Editing an antibody against a Nitrosopumilus output domain-containing protein

The target, a Nitrosopumilus output domain-containing protein from Nitrososphaerota, or possibly one domain of it: MNLIQLQSSQSVSSNDSRAALVLSIEIVLMRKGGPQYHQVLARLERDYECKIFDCYEHPEFLKSVLQEVYPNDYQRIIDDLIVELDEMATQKEIAEFLNLLR

The starting antibody Fv: VH: DVKLQESGGGLVQPGGSLKLSCAASGFIFSVYGMSWVRQTPEKRLEWVAYIGGYDGTTYYPDTVKGRFTISRDNAKNTLYLQMNSLKEDTAMYYCARSMGGLKSPSEMDVWGAGTTVTVSS VL: DIQMTQSPSSLSASLGGKVTITCKASQDISRNLAWYQHKPGKGPRLLIHYRKALQPGIPSRFSGSGSGRDYSFSISNLEPEDIATYYCLQYGNPYTFGGGTKLEIK

The two are predicted to dock like this:
Amino acid sequence: MNLIQLQSSQSVSSNDSRAALVLSIEIVLMRKGGPQYHQVLARLERDYECKIFDCYEHPEFLKSVLQEVYPNDYQRIIDDLIVELDEMATQKEIAEFLNLLR
Amino acid sequence: DVKLQESGGGLVQPGGSLKLSCAASGFIFSVYGMSWVRQTPEKRLEWVAYIGGYDGTTYYPDTVKGRFTISRDNAKNTLYLQMNSLKEDTAMYYCARSMGGLKSPSEMDVWGAGTTVTVSS
Amino acid sequence: DIQMTQSPSSLSASLGGKVTITCKASQDISRNLAWYQHKPGKGPRLLIHYRKALQPGIPSRFSGSGSGRDYSFSISNLEPEDIATYYCLQYGNPYTFGGGTKLEIK
Repeated sequence: MNLIQLQSSQSVSSNDSRAALVLSIEIVLMRKGGPQYHQVLARLERDYECKIFDCYEHPEFLKSVLQEVYPNDYQRIIDDLIVELDEMATQKEIAEFLNLLR
Repeated sequence: DVKLQESGGGLVQPGGSLKLSCAASGFIFSVYGMSWVRQTPEKRLEWVAYIGGYDGTTYYPDTVKGRFTISRDNAKNTLYLQMNSLKEDTAMYYCARSMGGLKSPSEMDVWGAGTTVTVSS
Repeated sequence: DIQMTQSPSSLSASLGGKVTITCKASQDISRNLAWYQHKPGKGPRLLIHYRKALQPGIPSRFSGSGSGRDYSFSISNLEPEDIATYYCLQYGNPYTFGGGTKLEIK
């Protein structure tokens, strides 16, 4: 189910792209399970002193932690993230971010 | 032009009810977490409600739990606070935008100018 | 509930000077600490989040530091527009503001 709605004439700021991405990441990870979601948060804090929000500037941090916590599901997480982002997945900044996660 | 504008404040008797609104513009409302924060006459800031992006998780402090209800209408870009059983709730009420987090509220980066609620007999 | 103790409650300083405000949490808040500036007639303005990260457009004369339970906020090279009340905020559990510090400039 798409949780992000765009009005057809609304411009998308860089901050909106960041917020949409963070929300979509958290939705996808929570669907996988609460314990693993919290494990992602703890490892980002432990290894990089950051939150998911900060990974917008550092996609490599998120990639490293997700591959560690979800070694067998990493690609499925990226695919689900693209679905959750819907129309926003093609916004330039988001598309570049997703490309770096691959 | 990111903007939050509160409305609906006023004078209300103890035990009464009031519903606040916050109109949002200049950003994609549905993807942000939103909060209500109040400033008391003693100039203390107190958080009173949070709702996550979309129609996400809600949180309340014990001081208002059961009396206040936060809600959002993403189609209208509007945040609401229903306040019931009013008592020591006199304050300036601010609407604030959070930088995401479905379950973990984050820092509030954009605020309105506030609307005043006065509870007096 | 997490308690936030902010000190001092008020202070006066000279233009061009430096001031430091502290917040102490009742438990470890893992750097989830923000600093706000509040002027009458306006909503609070976010200056710093995650203990030390400056918001875009905030001058580098504002700074933050700390970890665990103990956090500090400083303004150097004080300017007249810095007259305001400053608040810390712990977030994540879920929110608690400090009591505020009223800054006056002589």

The site is largely helical. Heavy-chain I28, V31 and Y32 gather around target D16 and A19, while CDR-H3 reaches target L23, E26, I27, M30 and F53. The light chain meets target E45, E49 and K51. Numbering is sequential along each chain.

All structures and binding effects here are computed, and however reasonable they look, none has been measured. Each variant is made from, and compared with, the best design so far, called the template.

Heavy-chain V31 in CDR-H1 rests against target I4, A19, A20 and L23, and heavy-chain G53 in CDR-H2 grazes L23. What would you expect V31→S with G53→M to do to binding, if anything? They are predicted to weaken it. No reliable pose emerges. Serine may give up nonpolar packing, or methionine may crowd the target helix.

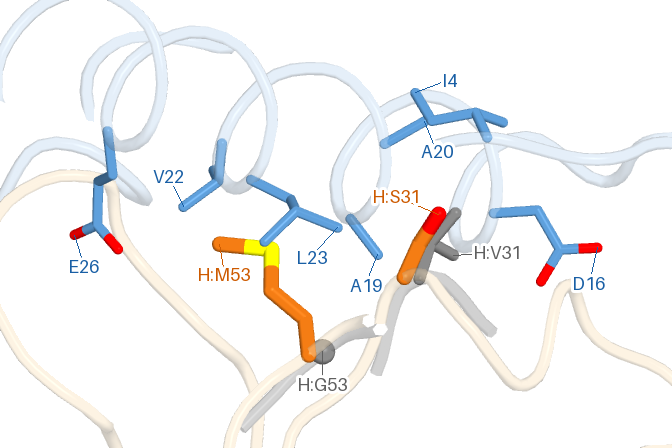
Heavy-chain V31→S and G53→M are overlaid on the template's pose near target I4, A19, A20 and L23, with old side chains gray, new ones orange and target residues blue. Here and below, any dashes link polar atoms that lie close in one sampled model; the text goes by what most predictions agree on, which may be fewer bonds.

Is heavy-chain G53→F alone, replacing that glycine beside target L23, a gain, a loss or neutral for binding? It is a large predicted loss. The antibody cannot be placed with confidence. Both variants at this position suggest too little room for a bulky side chain.

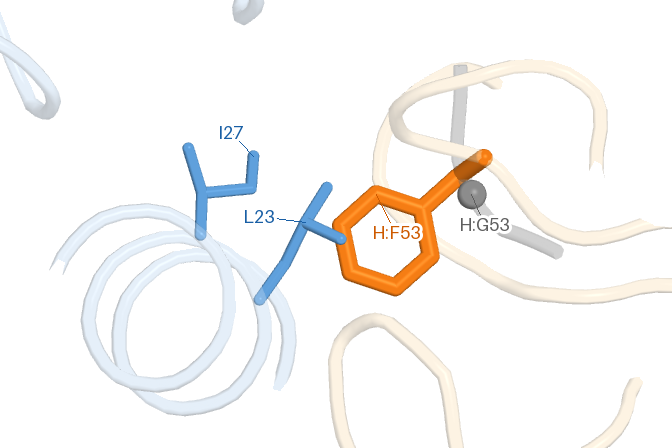
Heavy-chain G53→F is overlaid on the template's pose near target L23 and I27.

Heavy-chain Y54 contacts target N2 and L3, heavy-chain M99 lies against N15 and F53, and heavy-chain L102 meets L23, E26 and I27. Light-chain H49 brushes target F53. Do heavy-chain Y54→V, M99→F and L102→W with light-chain H49→I leave the target bound more firmly? No, far less firmly, by prediction. There is no dependable pose to inspect. The new rings may overfill the space around CDR-H3, but no single edit can be blamed.

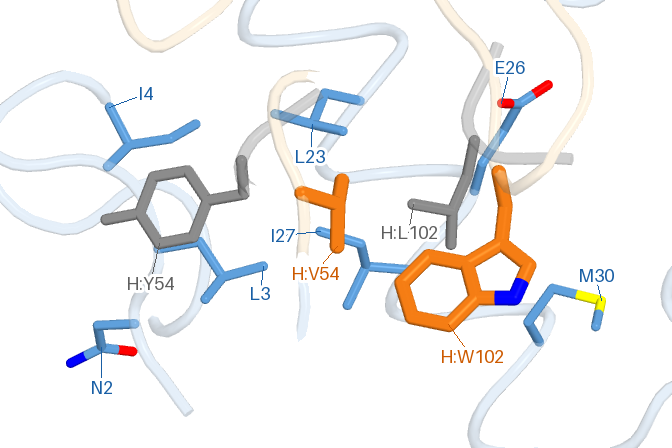
Heavy-chain Y54→V and L102→W appear with target N2, L3, L23, E26 and I27.

Heavy-chain K103 in CDR-H3 leans on target M30. What happens to affinity when K103→Y is introduced? Predicted affinity rises, and this variant becomes the template. Tyrosine keeps the M30 contact and adds packing and a backbone hydrogen bond with target E26, although heavy-chain L102 leaves target I27. The ring probably offers this helix a broader, more rigid surface than lysine does.

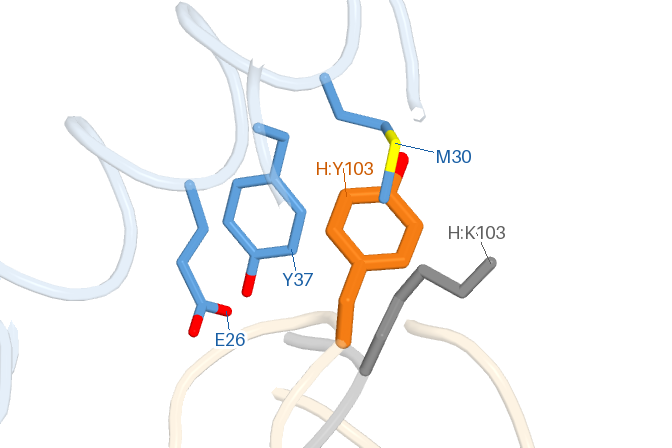
Heavy-chain K103→Y is shown with target E26, M30 and Y37.

Heavy-chain M99 touches target N15 and F53, whereas light-chain P94 in CDR-L3 has no lasting contact. What do M99→N and P94→L together do to binding? They strengthen it in the model, and both are carried forward. Asparagine still meets target F53, and the leucine makes no stable contact. Heavy-chain S104 gains a backbone hydrogen bond to target E26, while heavy-chain L102 loses target L23. A shorter residue at 99 may let CDR-H3 settle differently, though neither edit is tested alone.

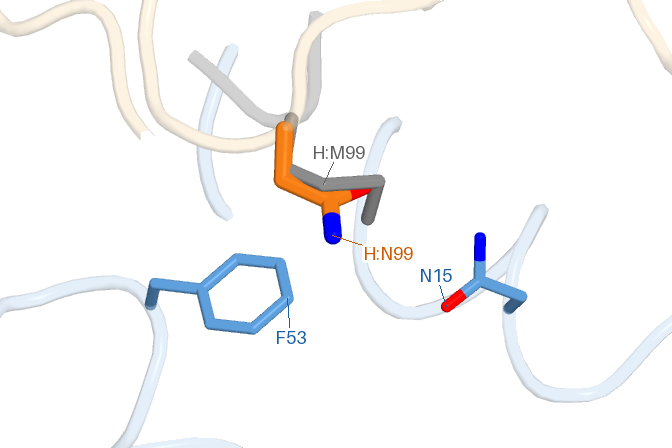
Heavy-chain M99→N is shown with target N15 and F53.

Heavy-chain P105 in CDR-H3 only skims target K51. Would you rate P105→L as positive, negative or null for affinity? Null is the prediction, so the template stays. Leucine skims K51 too. Heavy-chain L102 regains target L23 while heavy-chain Y103 loses a contact the template makes with target Y37, and these shifts may cancel.

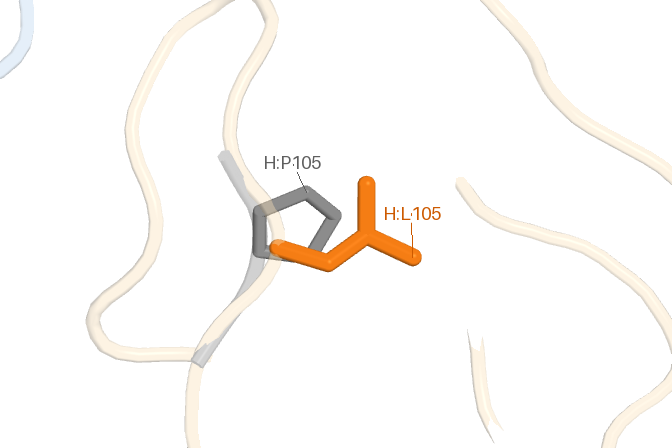
Heavy-chain P105→L is shown with no target residue near enough to draw.

Light-chain G92 in CDR-L3 has no consistent contact with the target. What would you expect G92→N to do to binding? Probably nothing, as computed binding is about the same, and the edit is not kept. Asparagine finds no partner either, presumably because this position lies outside the interface.

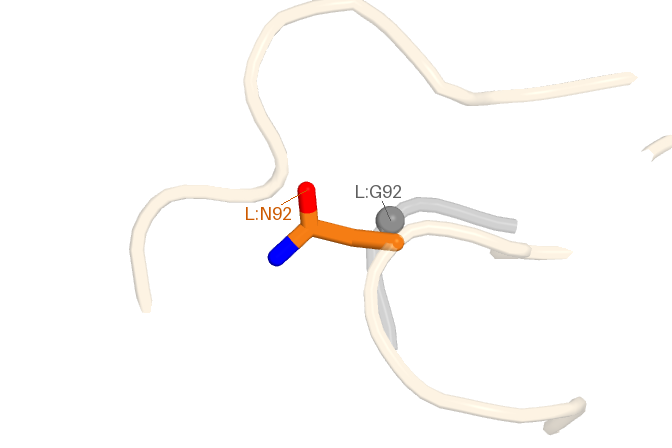
Light-chain G92→N appears with no target residue in drawing range.

Heavy-chain P105 and S106 and light-chain Y91 each graze target K51, and heavy-chain E107 grazes target F53. Is the combination of heavy-chain P105→L, S106→T and E107→G with light-chain Y91→F a gain, a loss or neutral? It is a predicted gain, and all four edits enter the template. L105 forms a backbone hydrogen bond to target K51, and T106 sits against target F53. G107 makes no lasting contact, and F91 remains marginal. Threonine's extra methyl may suit the aromatic ring, and glycine may help the loop adjust. Since P105→L alone changes little, the gain seems to need at least one of its companions.

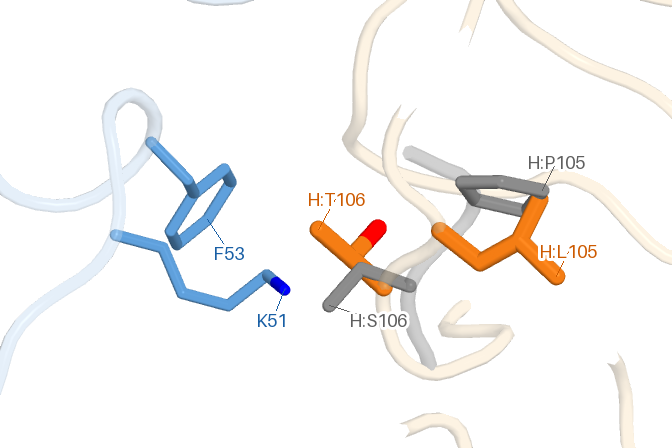
Heavy-chain S106→T and P105→L are shown with target K51 and F53.

Heavy-chain G101 in CDR-H3 lightly touches target V22, L23 and E26. Does G101→A leave the target held more firmly than the template does? No, about as firmly in the model, and glycine stays. Alanine only brushes V22 and E26, so its methyl appears to fit without adding useful packing.

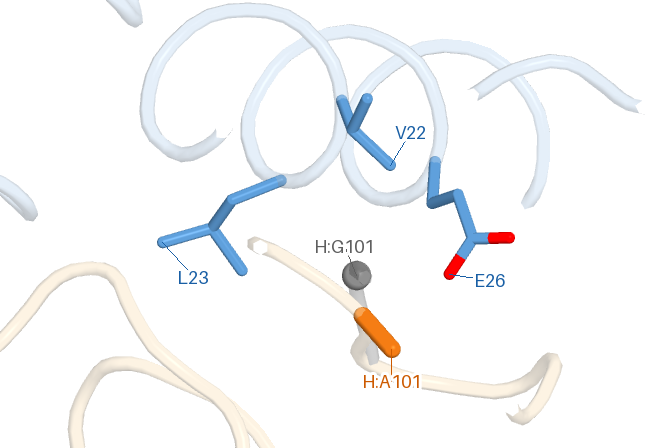
Heavy-chain G101→A is shown with target V22, L23 and E26.

In the template, heavy-chain S30 and R97 just reach target L23 and N15, respectively. Heavy-chain N99 now hydrogen-bonds to target N15 besides touching F53, and heavy-chain L105 has its backbone bond to target K51. What happens to affinity with S30→V, R97→N, N99→S and L105→V? Modelled affinity falls, and the template is unchanged. V30 and V105 contact the target much as before, N97 loses touch, and S99 lies against target A19 and F53. The light chain gains a salt bridge and a hydrogen bond but sheds some packing, while heavy-chain Y32 and S104 lose hydrogen bonds to target N15 and E26. Removing arginine from the base of CDR-H3 might unsettle the loop, but these mixed changes identify no single cause.

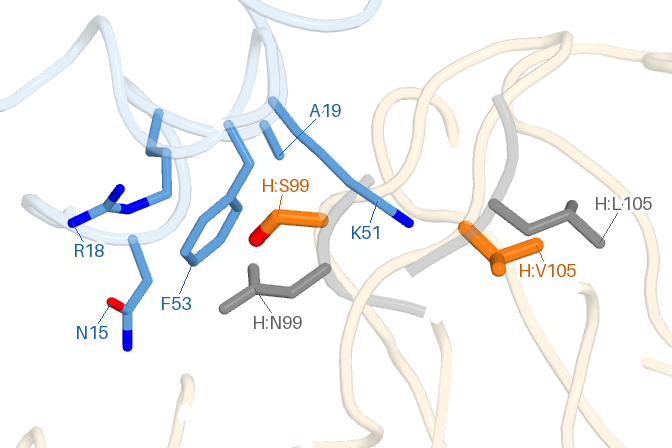
Heavy-chain N99→S and L105→V appear with target N15, A19, K51 and F53.

Heavy-chain I28 in CDR-H1 nestles against target V12 and D16, with a backbone hydrogen bond to D16. What does I28→G do to binding? It greatly weakens predicted binding. Glycine holds no contact, and the antibody adopts a different pose. The branched, nonpolar side chain probably anchors this end of the interface.

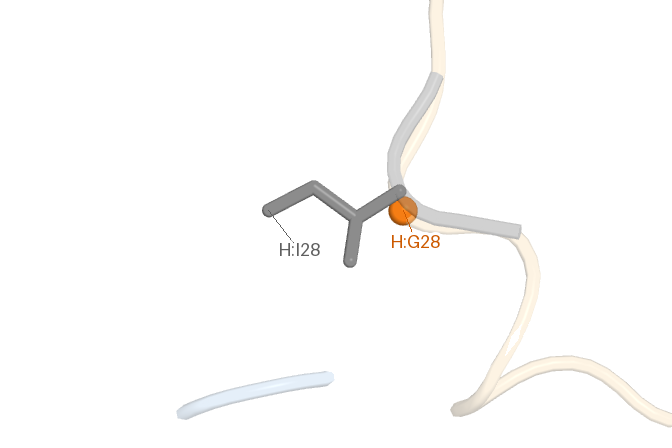
Heavy-chain I28→G is shown with the template overlaid on the variant's pose and no target residue near enough to draw.

Heavy-chain Y103 lies against target E26, M30 and Y37 and has a backbone hydrogen bond to E26. Would you rate Y103→R as positive, negative or null for affinity? The prediction is strongly negative. The pose shifts, and arginine finds no stable partner, even though it could in principle pair with E26. As with the original lysine, a flexible, positive side chain seems to suit this patch less well than a ring.

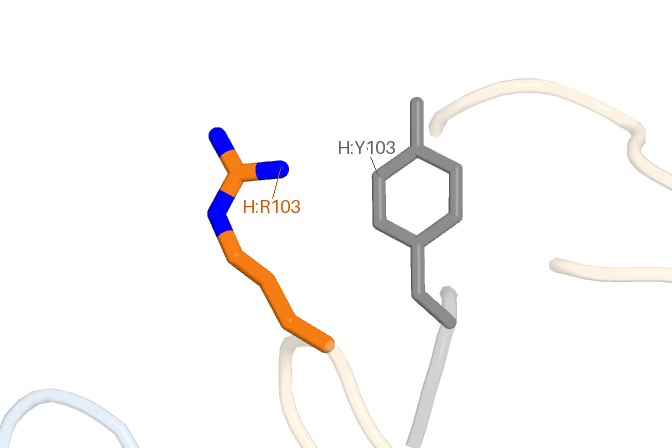
Heavy-chain Y103→R is shown with the template overlaid on the variant's pose and no target residue in drawing range.

Heavy-chain I28 meets target V12 and D16, heavy-chain Y54 meets N2, L3 and L23, and heavy-chain N99 meets N15 and F53. Light-chain N32 hydrogen-bonds to target K51. What would you expect from heavy-chain I28→T, Y54→F and N99→W with light-chain N32→Y? Binding is expected to be much weaker. No trustworthy pose is found. Tryptophan may be too large and threonine too small and polar for their positions, but the effects cannot be separated.

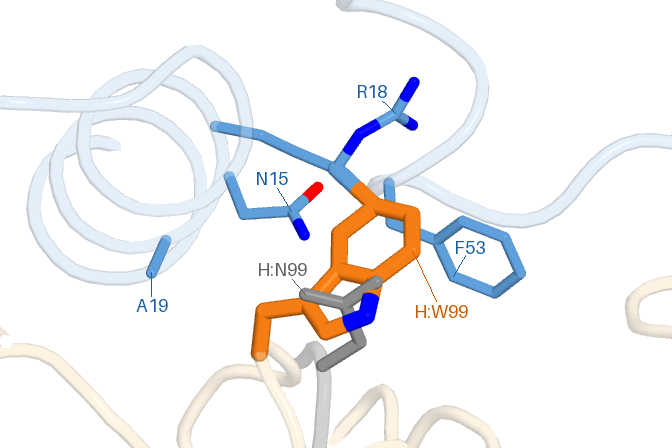
Heavy-chain N99→W is shown with target N15, R18, A19 and F53.

Heavy-chain Y54 covers target N2, L3 and L23, and heavy-chain Y103 covers E26, M30 and Y37. Is Y54→G with Y103→K a gain, a loss or neutral? It is a large computed loss. The antibody binds in another pose, with neither new residue steadily engaged. Undoing the favorable tyrosine edit at 103 likely contributes, which leaves the cost of Y54→G uncertain.

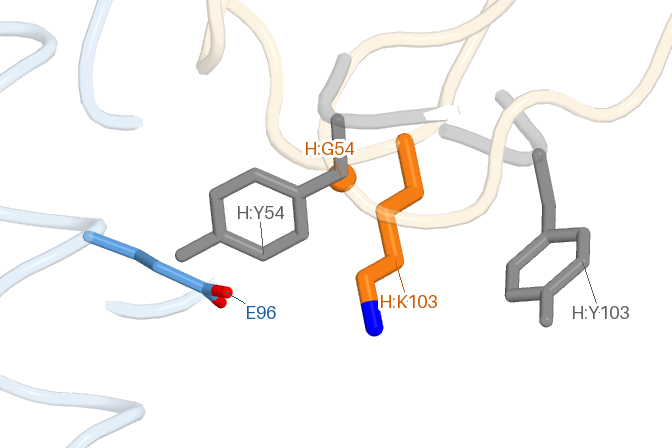
Heavy-chain Y54→G and Y103→K appear with target E96, the template overlaid on the variant's pose.

Heavy-chain N99 hydrogen-bonds to target N15 and rests on F53. Does N99→S by itself leave the target bound more firmly? Yes, more firmly by prediction, and this becomes the template. Serine fits against target A19 and F53, although both position 99 and heavy-chain Y32 lose a hydrogen bond to target N15. A close fit may matter more here than those bonds. The earlier loss involving N99→S therefore probably arises from the accompanying edits or their combination.

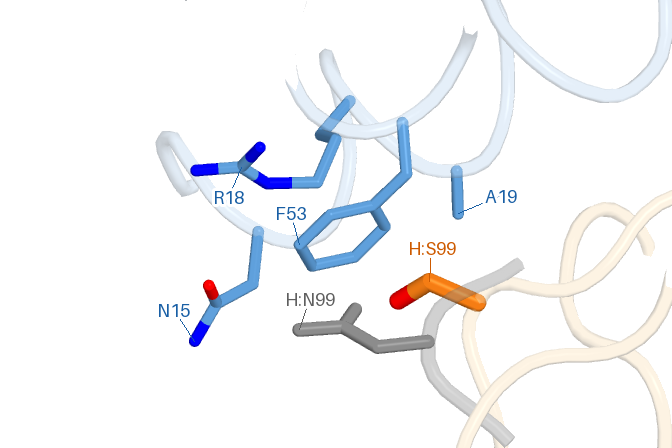
Heavy-chain N99→S is shown with target N15, R18, A19 and F53.

Heavy-chain S99 now touches target A19 and F53, while heavy-chain Y103 still meets E26, M30 and Y37. What happens to affinity with S99→W and Y103→K? Predicted affinity falls sharply, and neither edit is kept. The model settles on no convincing pose. Crowding at 99 and the missing ring at 103 are both plausible causes.

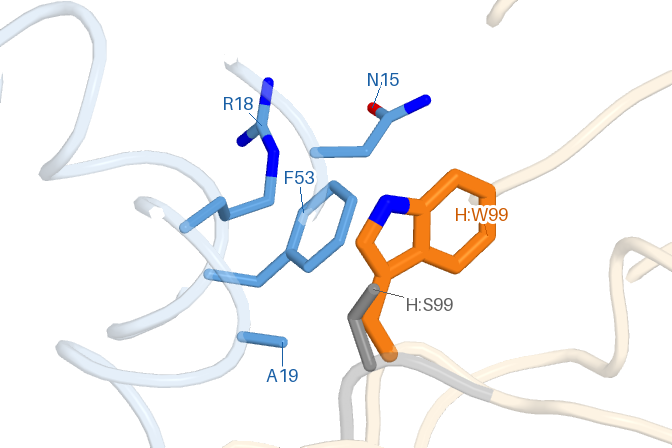
Heavy-chain S99→W is overlaid on the template's pose near target N15, R18, A19 and F53.

The best design overall is the template left by the lone serine edit: VH: DVKLQESGGGLVQPGGSLKLSCAASGFIFSVYGMSWVRQTPEKRLEWVAYIGGYDGTTYYPDTVKGRFTISRDNAKNTLYLQMNSLKEDTAMYYCARSSGGLYSLTGMDVWGAGTTVTVSS VL: DIQMTQSPSSLSASLGGKVTITCKASQDISRNLAWYQHKPGKGPRLLIHYRKALQPGIPSRFSGSGSGRDYSFSISNLEPEDIATYYCLQFGNLYTFGGGTKLEIK

Relative to the start, it carries heavy-chain M99→S, K103→Y, P105→L, S106→T and E107→G, and light-chain Y91→F and P94→L. It is predicted to bind far better, with a confidently modelled interface.

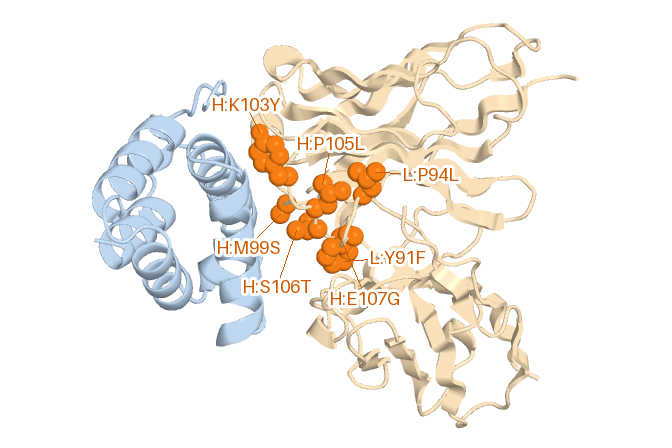
The whole final complex shows the target in pale blue, the binder in pale orange and the side chains that differ from the start as orange spheres.

Against this target, the predictions most clearly favor three heavy-chain features: a branched, nonpolar isoleucine at 28 against target L6, V12, D16 and M88; an aromatic tyrosine at 103 across target E26, M30 and Y37; and a small serine at 99 beside target A19 and F53.

Other contacts support these, though none is tested alone. Heavy-chain V31, Y54 and L102 supply nonpolar surface for target A19, A20, L3, L23 and I27. Heavy-chain Y32 hydrogen-bonds to target D16, and the backbone of heavy-chain 102 to 104 bonds to target E26. Heavy-chain T106 and light-chain H49 lie against target F53, and the positive light-chain R31 pairs with target E45.

The predictions argue against bulk at heavy-chain 53, glycine at heavy-chain 28, and lysine or arginine at heavy-chain 103. Large aromatics at heavy-chain 99 also look best avoided, although they appear only alongside other edits.